The target is the uncharacterized protein AF_1993 from Archaeoglobus fulgidus.

Target sequence: NYYYEANYDKELVAYDEGVFNDRVHFTSELLGPGTYRIIAGGTGIVEDIEIIDRSGNVVAKHEDTTNLLYGSSNSFVVRVNYAPPNPGEEYEATIEIYRYVEK

Starting minibinder sequence: SKVRITIKIEADSPEEAKKLLEEILKFALELARKLGYTVRYRIKIEDGTIEIEIFVEAEDPEVAREFAKKIEQLAREIADQMGVKVEITIEVE

In silico complex, binder last:
Amino acid sequence: NYYYEANYDKELVAYDEGVFNDRVHFTSELLGPGTYRIIAGGTGIVEDIEIIDRSGNVVAKHEDTTNLLYGSSNSFVVRVNYAPPNPGEEYEATIEIYRYVEK
Amino acid sequence: SKVRITIKIEADSPEEAKKLLEEILKFALELARKLGYTVRYRIKIEDGTIEIEIFVEAEDPEVAREFAKKIEQLAREIADQMGVKVEITIEVE
Repeated sequence: NYYYEANYDKELVAYDEGVFNDRVHFTSELLGPGTYRIIAGGTGIVEDIEIIDRSGNVVAKHEDTTNLLYGSSNSFVVRVNYAPPNPGEEYEATIEIYRYVEK
Repeated sequence: SKVRITIKIEADSPEEAKKLLEEILKFALELARKLGYTVRYRIKIEDGTIEIEIFVEAEDPEVAREFAKKIEQLAREIADQMGVKVEITIEVE
């Protein structure tokens, strides 16, 4: 969002892209406490964005957005699940994760 | 035990909404730090509104509920002082 970004700097902490024809997921490194923007894109279906705690438990699942603004007071892992738009169809998947820092 | 606090902020300006959001989040994070709890949050920004969902997990459900009530009380107090409308929902899981 424009106003939020105008008051904070962002640091890219994860990026990946690829071409697939089956279900795949992206799993981030362990991210430290803070506020993050998670942007999942491409030509396939983004089924959900999951938040995983340090113990490996899924603590949140977001099915309603591909541009998630999320934060935690503890460390966590992001997992994004992708699917082809039609069975076996080739698709592109992308992921960008930014951490917000105060200016 | 998990508690979700949803605060929808309707302010005359984006700056007022952002200020209230920052005060609420600062308080929630500090309170969680003092009590040793993890706080997670999701922020949704639309024209004229900011919504924050705050998630708290505590071993004792009574403690989680008290945490949520303290956040609600603070949010309503600051919103009243600023003349900003808020809608607050607390859900226990």

All structures and outcomes here are computed predictions, and none is confirmed by experiment.

Problem: Binder loop residue Tyr37 grazes target Ser73, while Thr38, on the binder's second strand, hydrogen-bonds to target Asn74. Evaluate the effect of Tyr37Ile/Thr38Arg on predicted affinity.

Solution: Predicted affinity decreases, so the starting design remains the parent, the best design so far. Ile37 still grazes target Ser73, and Arg38 rests against target Asn74 without the hydrogen bond. Losing that bond may account for the decline.

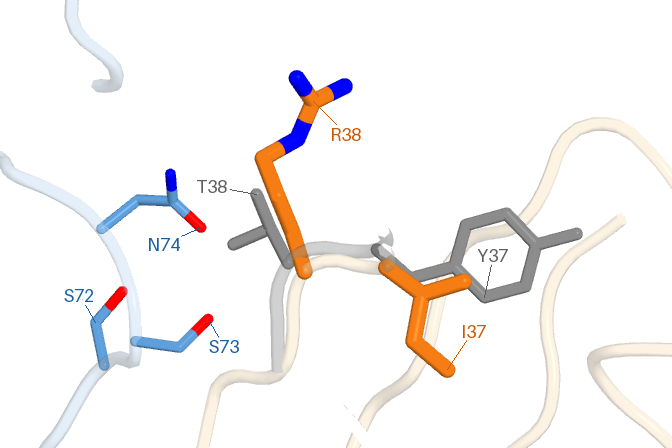
Tyr37Ile/Thr38Arg near target Ser72, Ser73 and Asn74, with old side chains gray, new ones orange and target residues blue. Dashes in these pictures mark polar contacts in a single prediction; the discussion ignores those that don't recur across predictions.

Problem: On the binder's second strand, Arg40 lies against target Val59 and Tyr70, and Ile43 contacts target Leu69 and pairs with its backbone. Determine whether Arg40Tyr/Ile43Trp retains, exceeds, or falls short of the parent's predicted binding.

Solution: It falls far short in the prediction and is discarded. The mutant cannot be placed reliably on the target, so its contacts are unknown. Bulky rings might disrupt the strand pairing, but either mutation could be responsible.

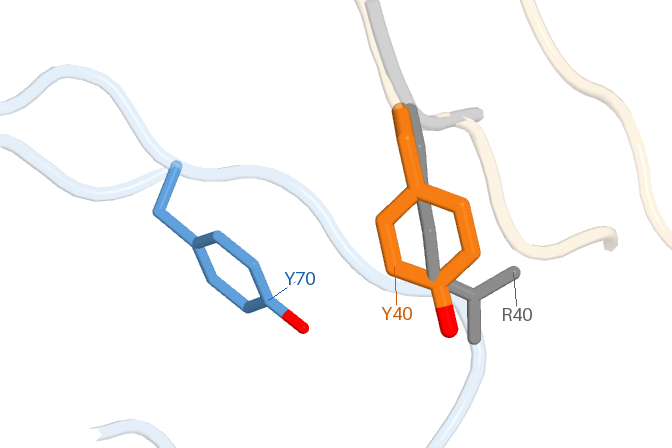
Arg40Tyr beside target Tyr70, with the parent overlaid on the mutant's pose.

Problem: Binder Tyr37 brushes target Ser73, and binder Arg40 meets target Val59 and Tyr70. Give a verdict on Tyr37Ile/Arg40Leu: tighter, looser, or the same predicted binding?

Solution: About the same, and the parent stays. Leu40 keeps both partners and adds target Ser72, suggesting that a nonpolar chain can stand in for arginine's stem. Other new contacts, including binder Leu21 with target Tyr4, bring no net benefit.

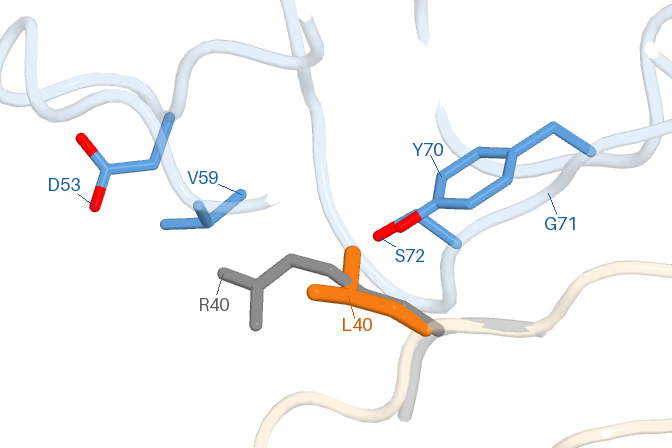
Arg40Leu among target Asp53, Val59, Tyr70, Gly71 and Ser72.

Problem: Binder Tyr37 has only its marginal contact with target Ser73, and Phe55, on the binder's third strand, has no lasting target contact. Is predicted binding lost with Tyr37Ile/Phe55Tyr?

Solution: No, a slight gain is predicted, and this mutant becomes the parent. Neither position acquires a partner, although binder Leu21 now touches target Tyr4. That contact also appears in the previous mutant without benefit, so the cause is unclear.

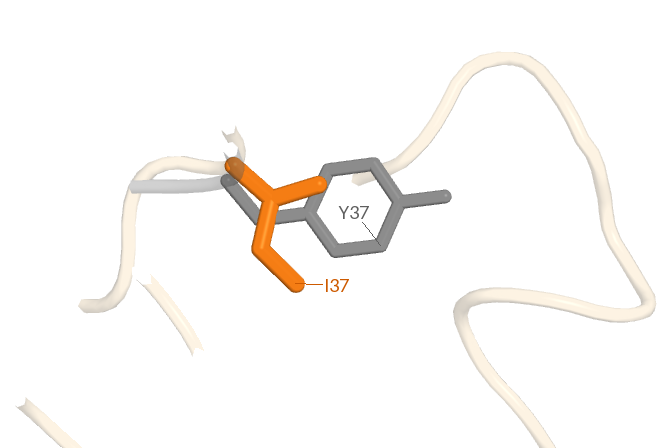
The binder's Tyr37Ile site, with no target residue close enough to draw.

Problem: In this parent, Glu15 on the first helix touches target Tyr3, while binder Tyr55 has no stable target partner. Is the Glu15Leu/Tyr55Phe mutant predicted to be a stronger binder?

Solution: No, it is expected to bind about as well, and it is not kept. Leu15 gives up the contact with target Tyr3, and Phe55 makes none. The glutamate's contact therefore seems to contribute little.

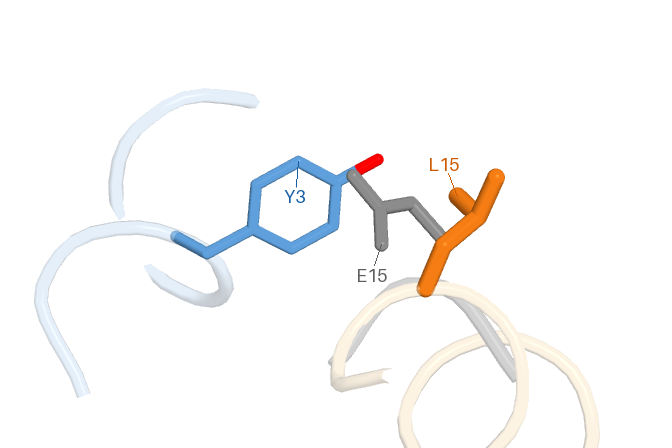
Glu15Leu beside target Tyr3.

Problem: Glu53 and Tyr55 lie on the binder's third strand, and neither consistently reaches the target. Does Glu53Leu/Tyr55Phe leave predicted binding unchanged?

Solution: Yes, essentially unchanged, so the parent stands. Both new residues stay off the target, while binder Glu22 settles against target Tyr8. The negative charge at binder position 53 appears dispensable.

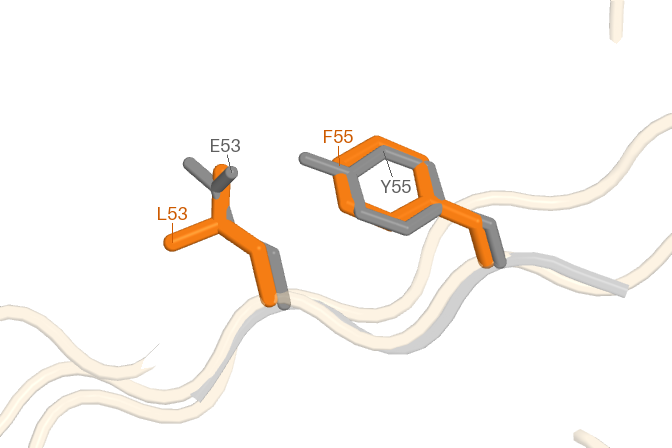
Glu53Leu/Tyr55Phe on the binder, with no target residue in drawing range.

Problem: Leu25, on the binder's first helix, makes no persistent target contact, and neither does binder Tyr55. Evaluate the effect of Leu25Met/Tyr55Phe on computed affinity.

Solution: Computed affinity decreases slightly, and the mutant is dropped. Neither new side chain engages the target, but binder Leu29 loses touch with target Ser73. A flexible methionine one helical turn away may shift the local packing, though it is not tested alone.

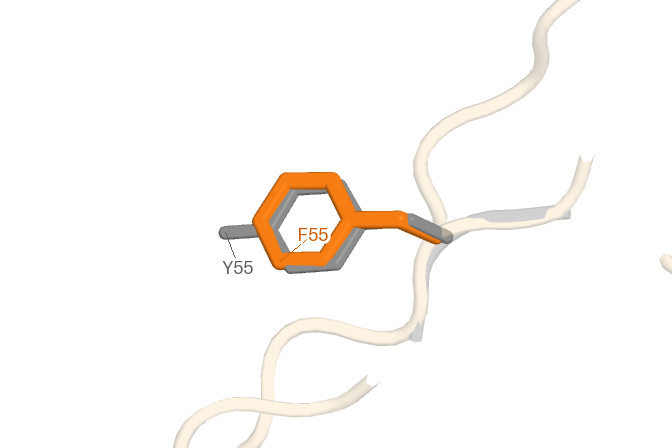
The binder's Tyr55Phe site, with no target residue near enough to show.

Problem: Binder Asp47 sits in a loop, Thr49 and Tyr55 follow on the third strand, and none holds a target contact. Determine whether Asp47Asn/Thr49Lys/Tyr55Phe retains, exceeds, or falls short of the parent's modelled binding.

Solution: Modelled binding falls far short, and the parent is retained. The new residues also lack target partners, so contacts do not explain the drop. Because Tyr55Phe is tolerated in other mutants, altered charge or loop shape around binder positions 47 and 49 is a plausible cause.

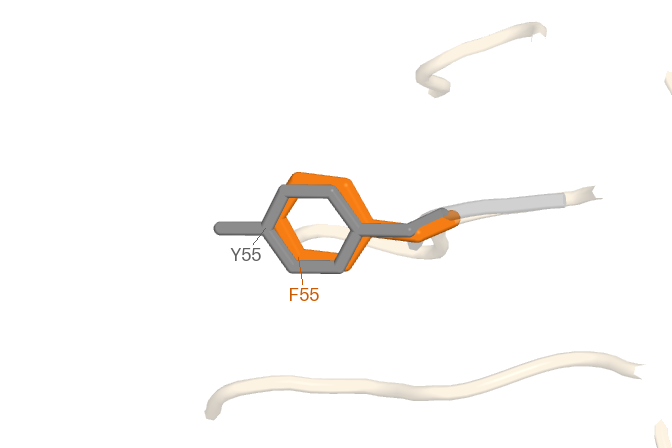
Tyr55Phe on the binder's third strand, with no target residue in range.

Problem: Tyr55 and Val56 are neighbors on the binder's third strand, both without a regular target contact. Give a verdict on Tyr55Phe/Val56Ile: tighter, looser, or the same predicted binding?

Solution: Slightly tighter in the prediction, making this the new parent. Neither residue engages the target, and binder Leu21 loses its contact with target Tyr4. The interface offers no explanation, although packing within the binder might change.

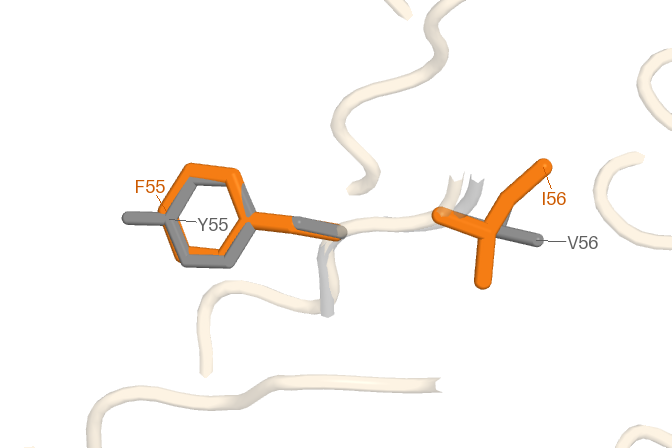
Tyr55Phe/Val56Ile on the binder, with no target residue close enough to appear.

Problem: Neither Leu21 on the binder's first helix nor Ile56 on its third strand now maintains a target contact. Is predicted binding lost with Leu21Met/Ile56Val?

Solution: Yes, predicted binding declines slightly, and the mutant is set aside. Met21 reaches target Tyr4, and binder Ile45 and Ile50 both meet target Tyr3. These additions may be outweighed by methionine's flexibility or the return to valine, so extra contacts do not guarantee a better design.

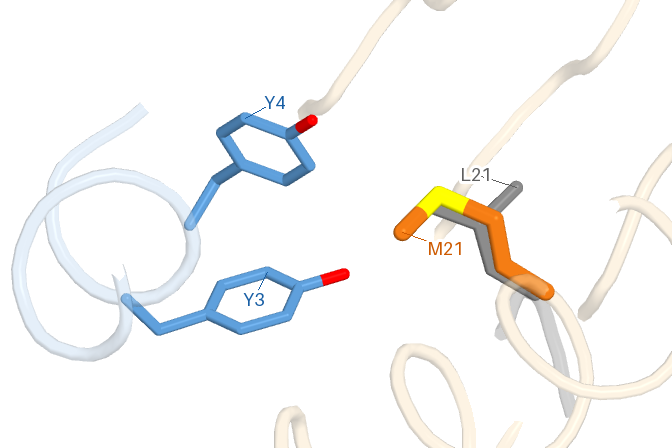
Leu21Met near target Tyr3 and Tyr4.

Problem: On the binder's first helix, Lys18 leans on target Tyr3 and Asn7, whereas Lys19 and Lys26, like Ile56 on its third strand, stay off the target. Is Lys18Leu/Lys19Arg/Lys26Arg/Ile56Val predicted to be a stronger binder?

Solution: Yes, it is predicted to be slightly stronger, and all four mutations pass to the new parent. Leu18 keeps both partners and adds target Tyr4, while the others remain unengaged. An uncharged, hydrophobic side chain plausibly suits these tyrosine rings better than lysine, but its contribution is not isolated.

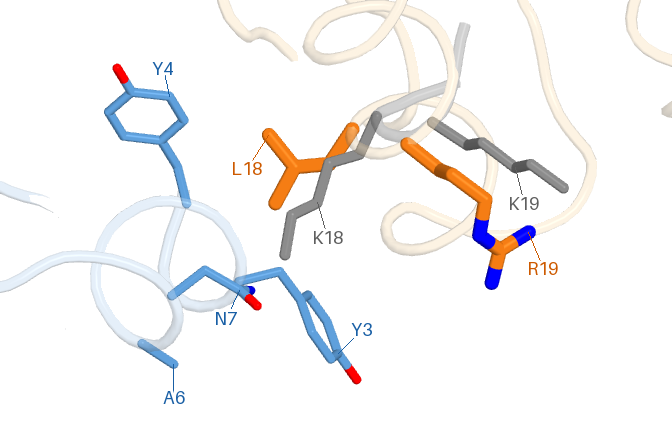
Lys18Leu/Lys19Arg with target Tyr3, Tyr4, Ala6 and Asn7.

Problem: Binder Glu15 touches target Tyr3. On the binder's second strand, Val39 hydrogen-bonds through its backbone to target Ser73, and Arg40 covers target Val59 and Tyr70. Does Glu15Tyr/Val39Glu/Arg40Val leave computed binding unchanged?

Solution: No, computed binding goes down sharply, and the parent is kept. No trustworthy arrangement of the complex emerges. Glutamate is charged and favors strands less than valine does, so it may unsettle the pairing, though the other mutations could share the blame.

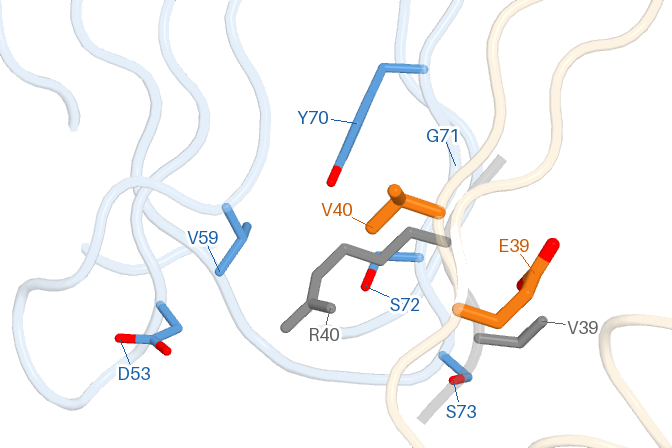
Val39Glu/Arg40Val with target Asp53, Val59, Tyr70, Gly71, Ser72 and Ser73.

Problem: Glu22 on the binder's first helix hydrogen-bonds to target Tyr8, and binder Ile37 skims target Ser73. Tyr41, on its second strand, lies over target Thr35, Gly71 and Ser72, hydrogen-bonding to Thr35 and pairing with the Gly71 backbone. Evaluate the effect of Glu22Val/Ile37Tyr/Tyr41Gln on predicted affinity.

Solution: Predicted affinity decreases greatly, and the mutant is rejected. Its placement is too uncertain to assign contacts. Tyrosine at binder position 37 is tolerated in the starting design, so the likelier causes are the loss of Glu22's hydrogen bond, the loss of Tyr41's broad ring, or both.

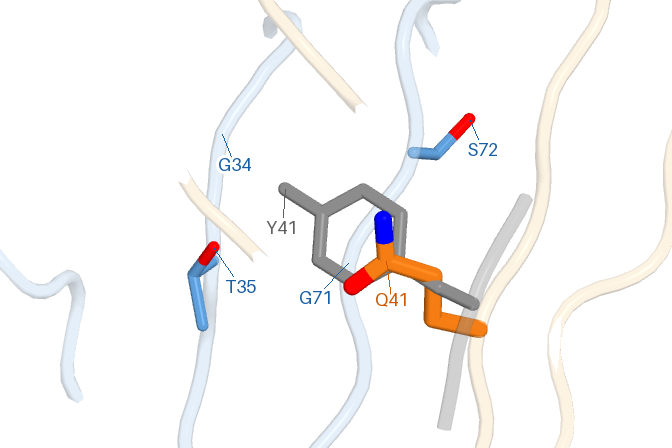
Tyr41Gln beside target Gly34, Thr35, Gly71 and Ser72.

Problem: Binder Leu18 contacts target Tyr3, Tyr4 and Asn7, while binder Thr38 and Val39 hydrogen-bond to target Asn74 and Ser73, respectively. Glu46 and Ile50, on the binder's second and third strands, have no lasting target partners. Determine whether Leu18Phe/Thr38Phe/Val39Ile/Glu46Tyr/Ile50Phe retains, exceeds, or falls short of the parent's predicted binding.

Solution: It slightly exceeds the parent in the prediction and replaces it. Phe18 keeps the same partners, Phe50 reaches target Tyr3, and Tyr46 stays free. Phe38 gives up the hydrogen bond but lies against target Ser73 and Asn74, and the Ile39 backbone adds a bond to target Ser72. Elsewhere, binder Tyr41 bonds to the backbone of target Gly34, and binder Arg42 and Ile43 gain contacts with target Tyr70 and Tyr4, respectively. Broader nonpolar packing may offset the lost bond, but no single mutation can be credited.

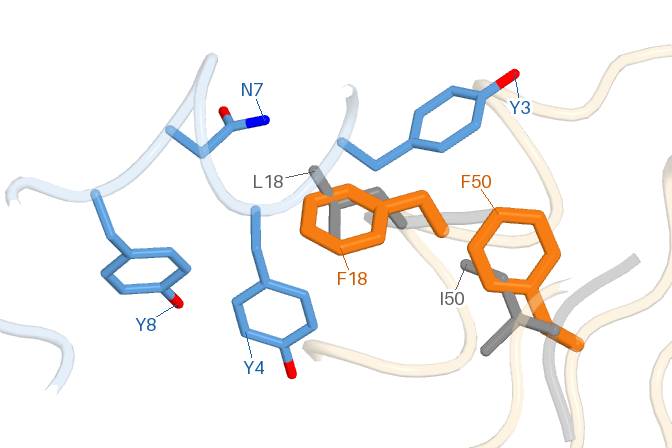
Leu18Phe/Ile50Phe with target Tyr3, Tyr4, Asn7 and Tyr8.

Problem: Binder strand residues Tyr46, Phe55 and Val56 all lack sustained target contacts. Give a verdict on Tyr46Glu/Phe55Trp/Val56Ile: tighter, looser, or the same predicted binding?

Solution: About the same, so the parent remains. Trp55 only brushes target His62 and Tyr70. Binder Arg40 and Arg42 gain hydrogen bonds to the target's Val59 backbone and His62, respectively. However, Arg42 loses its packing against target His62 and Tyr70, and binder Ile39 loses its bond to target Ser72, so the changes may cancel.

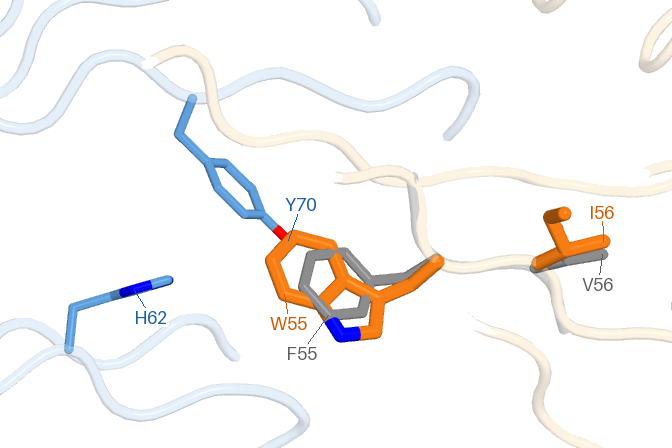
Phe55Trp/Val56Ile with target His62 and Tyr70.

The best design overall carries Lys18Phe/Lys19Arg/Lys26Arg/Tyr37Ile/Thr38Phe/Val39Ile/Glu46Tyr/Ile50Phe. Its slight gains add up to far better predicted binding than the starting design's, with a confidently modelled interface.

Final sequence: SKVRITIKIEADSPEEAFRLLEEILRFALELARKLGIFIRYRIKIYDGTFEIEIFVEAEDPEVAREFAKKIEQLAREIADQMGVKVEITIEVE

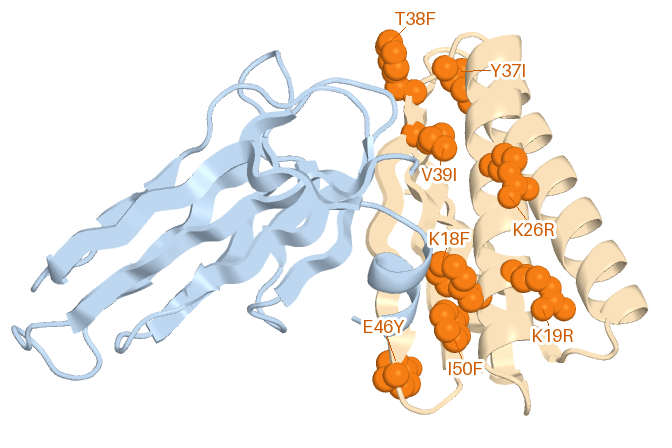
The whole final complex, with the target pale blue, the binder pale orange and side chains that differ from the start as orange spheres.

The predictions favor a binder whose second strand pairs, through the backbones of positions 39, 41 and 43, with target Ser73, Gly71 and Leu69. The favored side chains are valine or isoleucine at 39, isoleucine at 43, and tyrosine at 41 to cover and hydrogen-bond to target Thr35. Binder Arg42, never varied, supplies a salt bridge to target Asp64. Binder position 40 accepts arginine or leucine against target Val59 and Tyr70, and position 38 accepts threonine or phenylalanine beside target Asn74.

They also favor hydrophobic cover for target Tyr3 and Tyr4, shared among binder Pro14, Phe18, Ile45 and Phe50. Binder Glu22 adds a hydrogen bond to target Tyr8, and binder Leu29 rests on target Ser73.

The changes to avoid are seen only in combinations: arginine at binder position 38, glutamate at 39 with valine at 40, large rings at 40 and 43, and replacement of Tyr41 along with Glu22. Mutants with methionine at 21 or 25 fare slightly worse, and the one altering Asp47 and Thr49 fares far worse, so even positions away from the target call for care.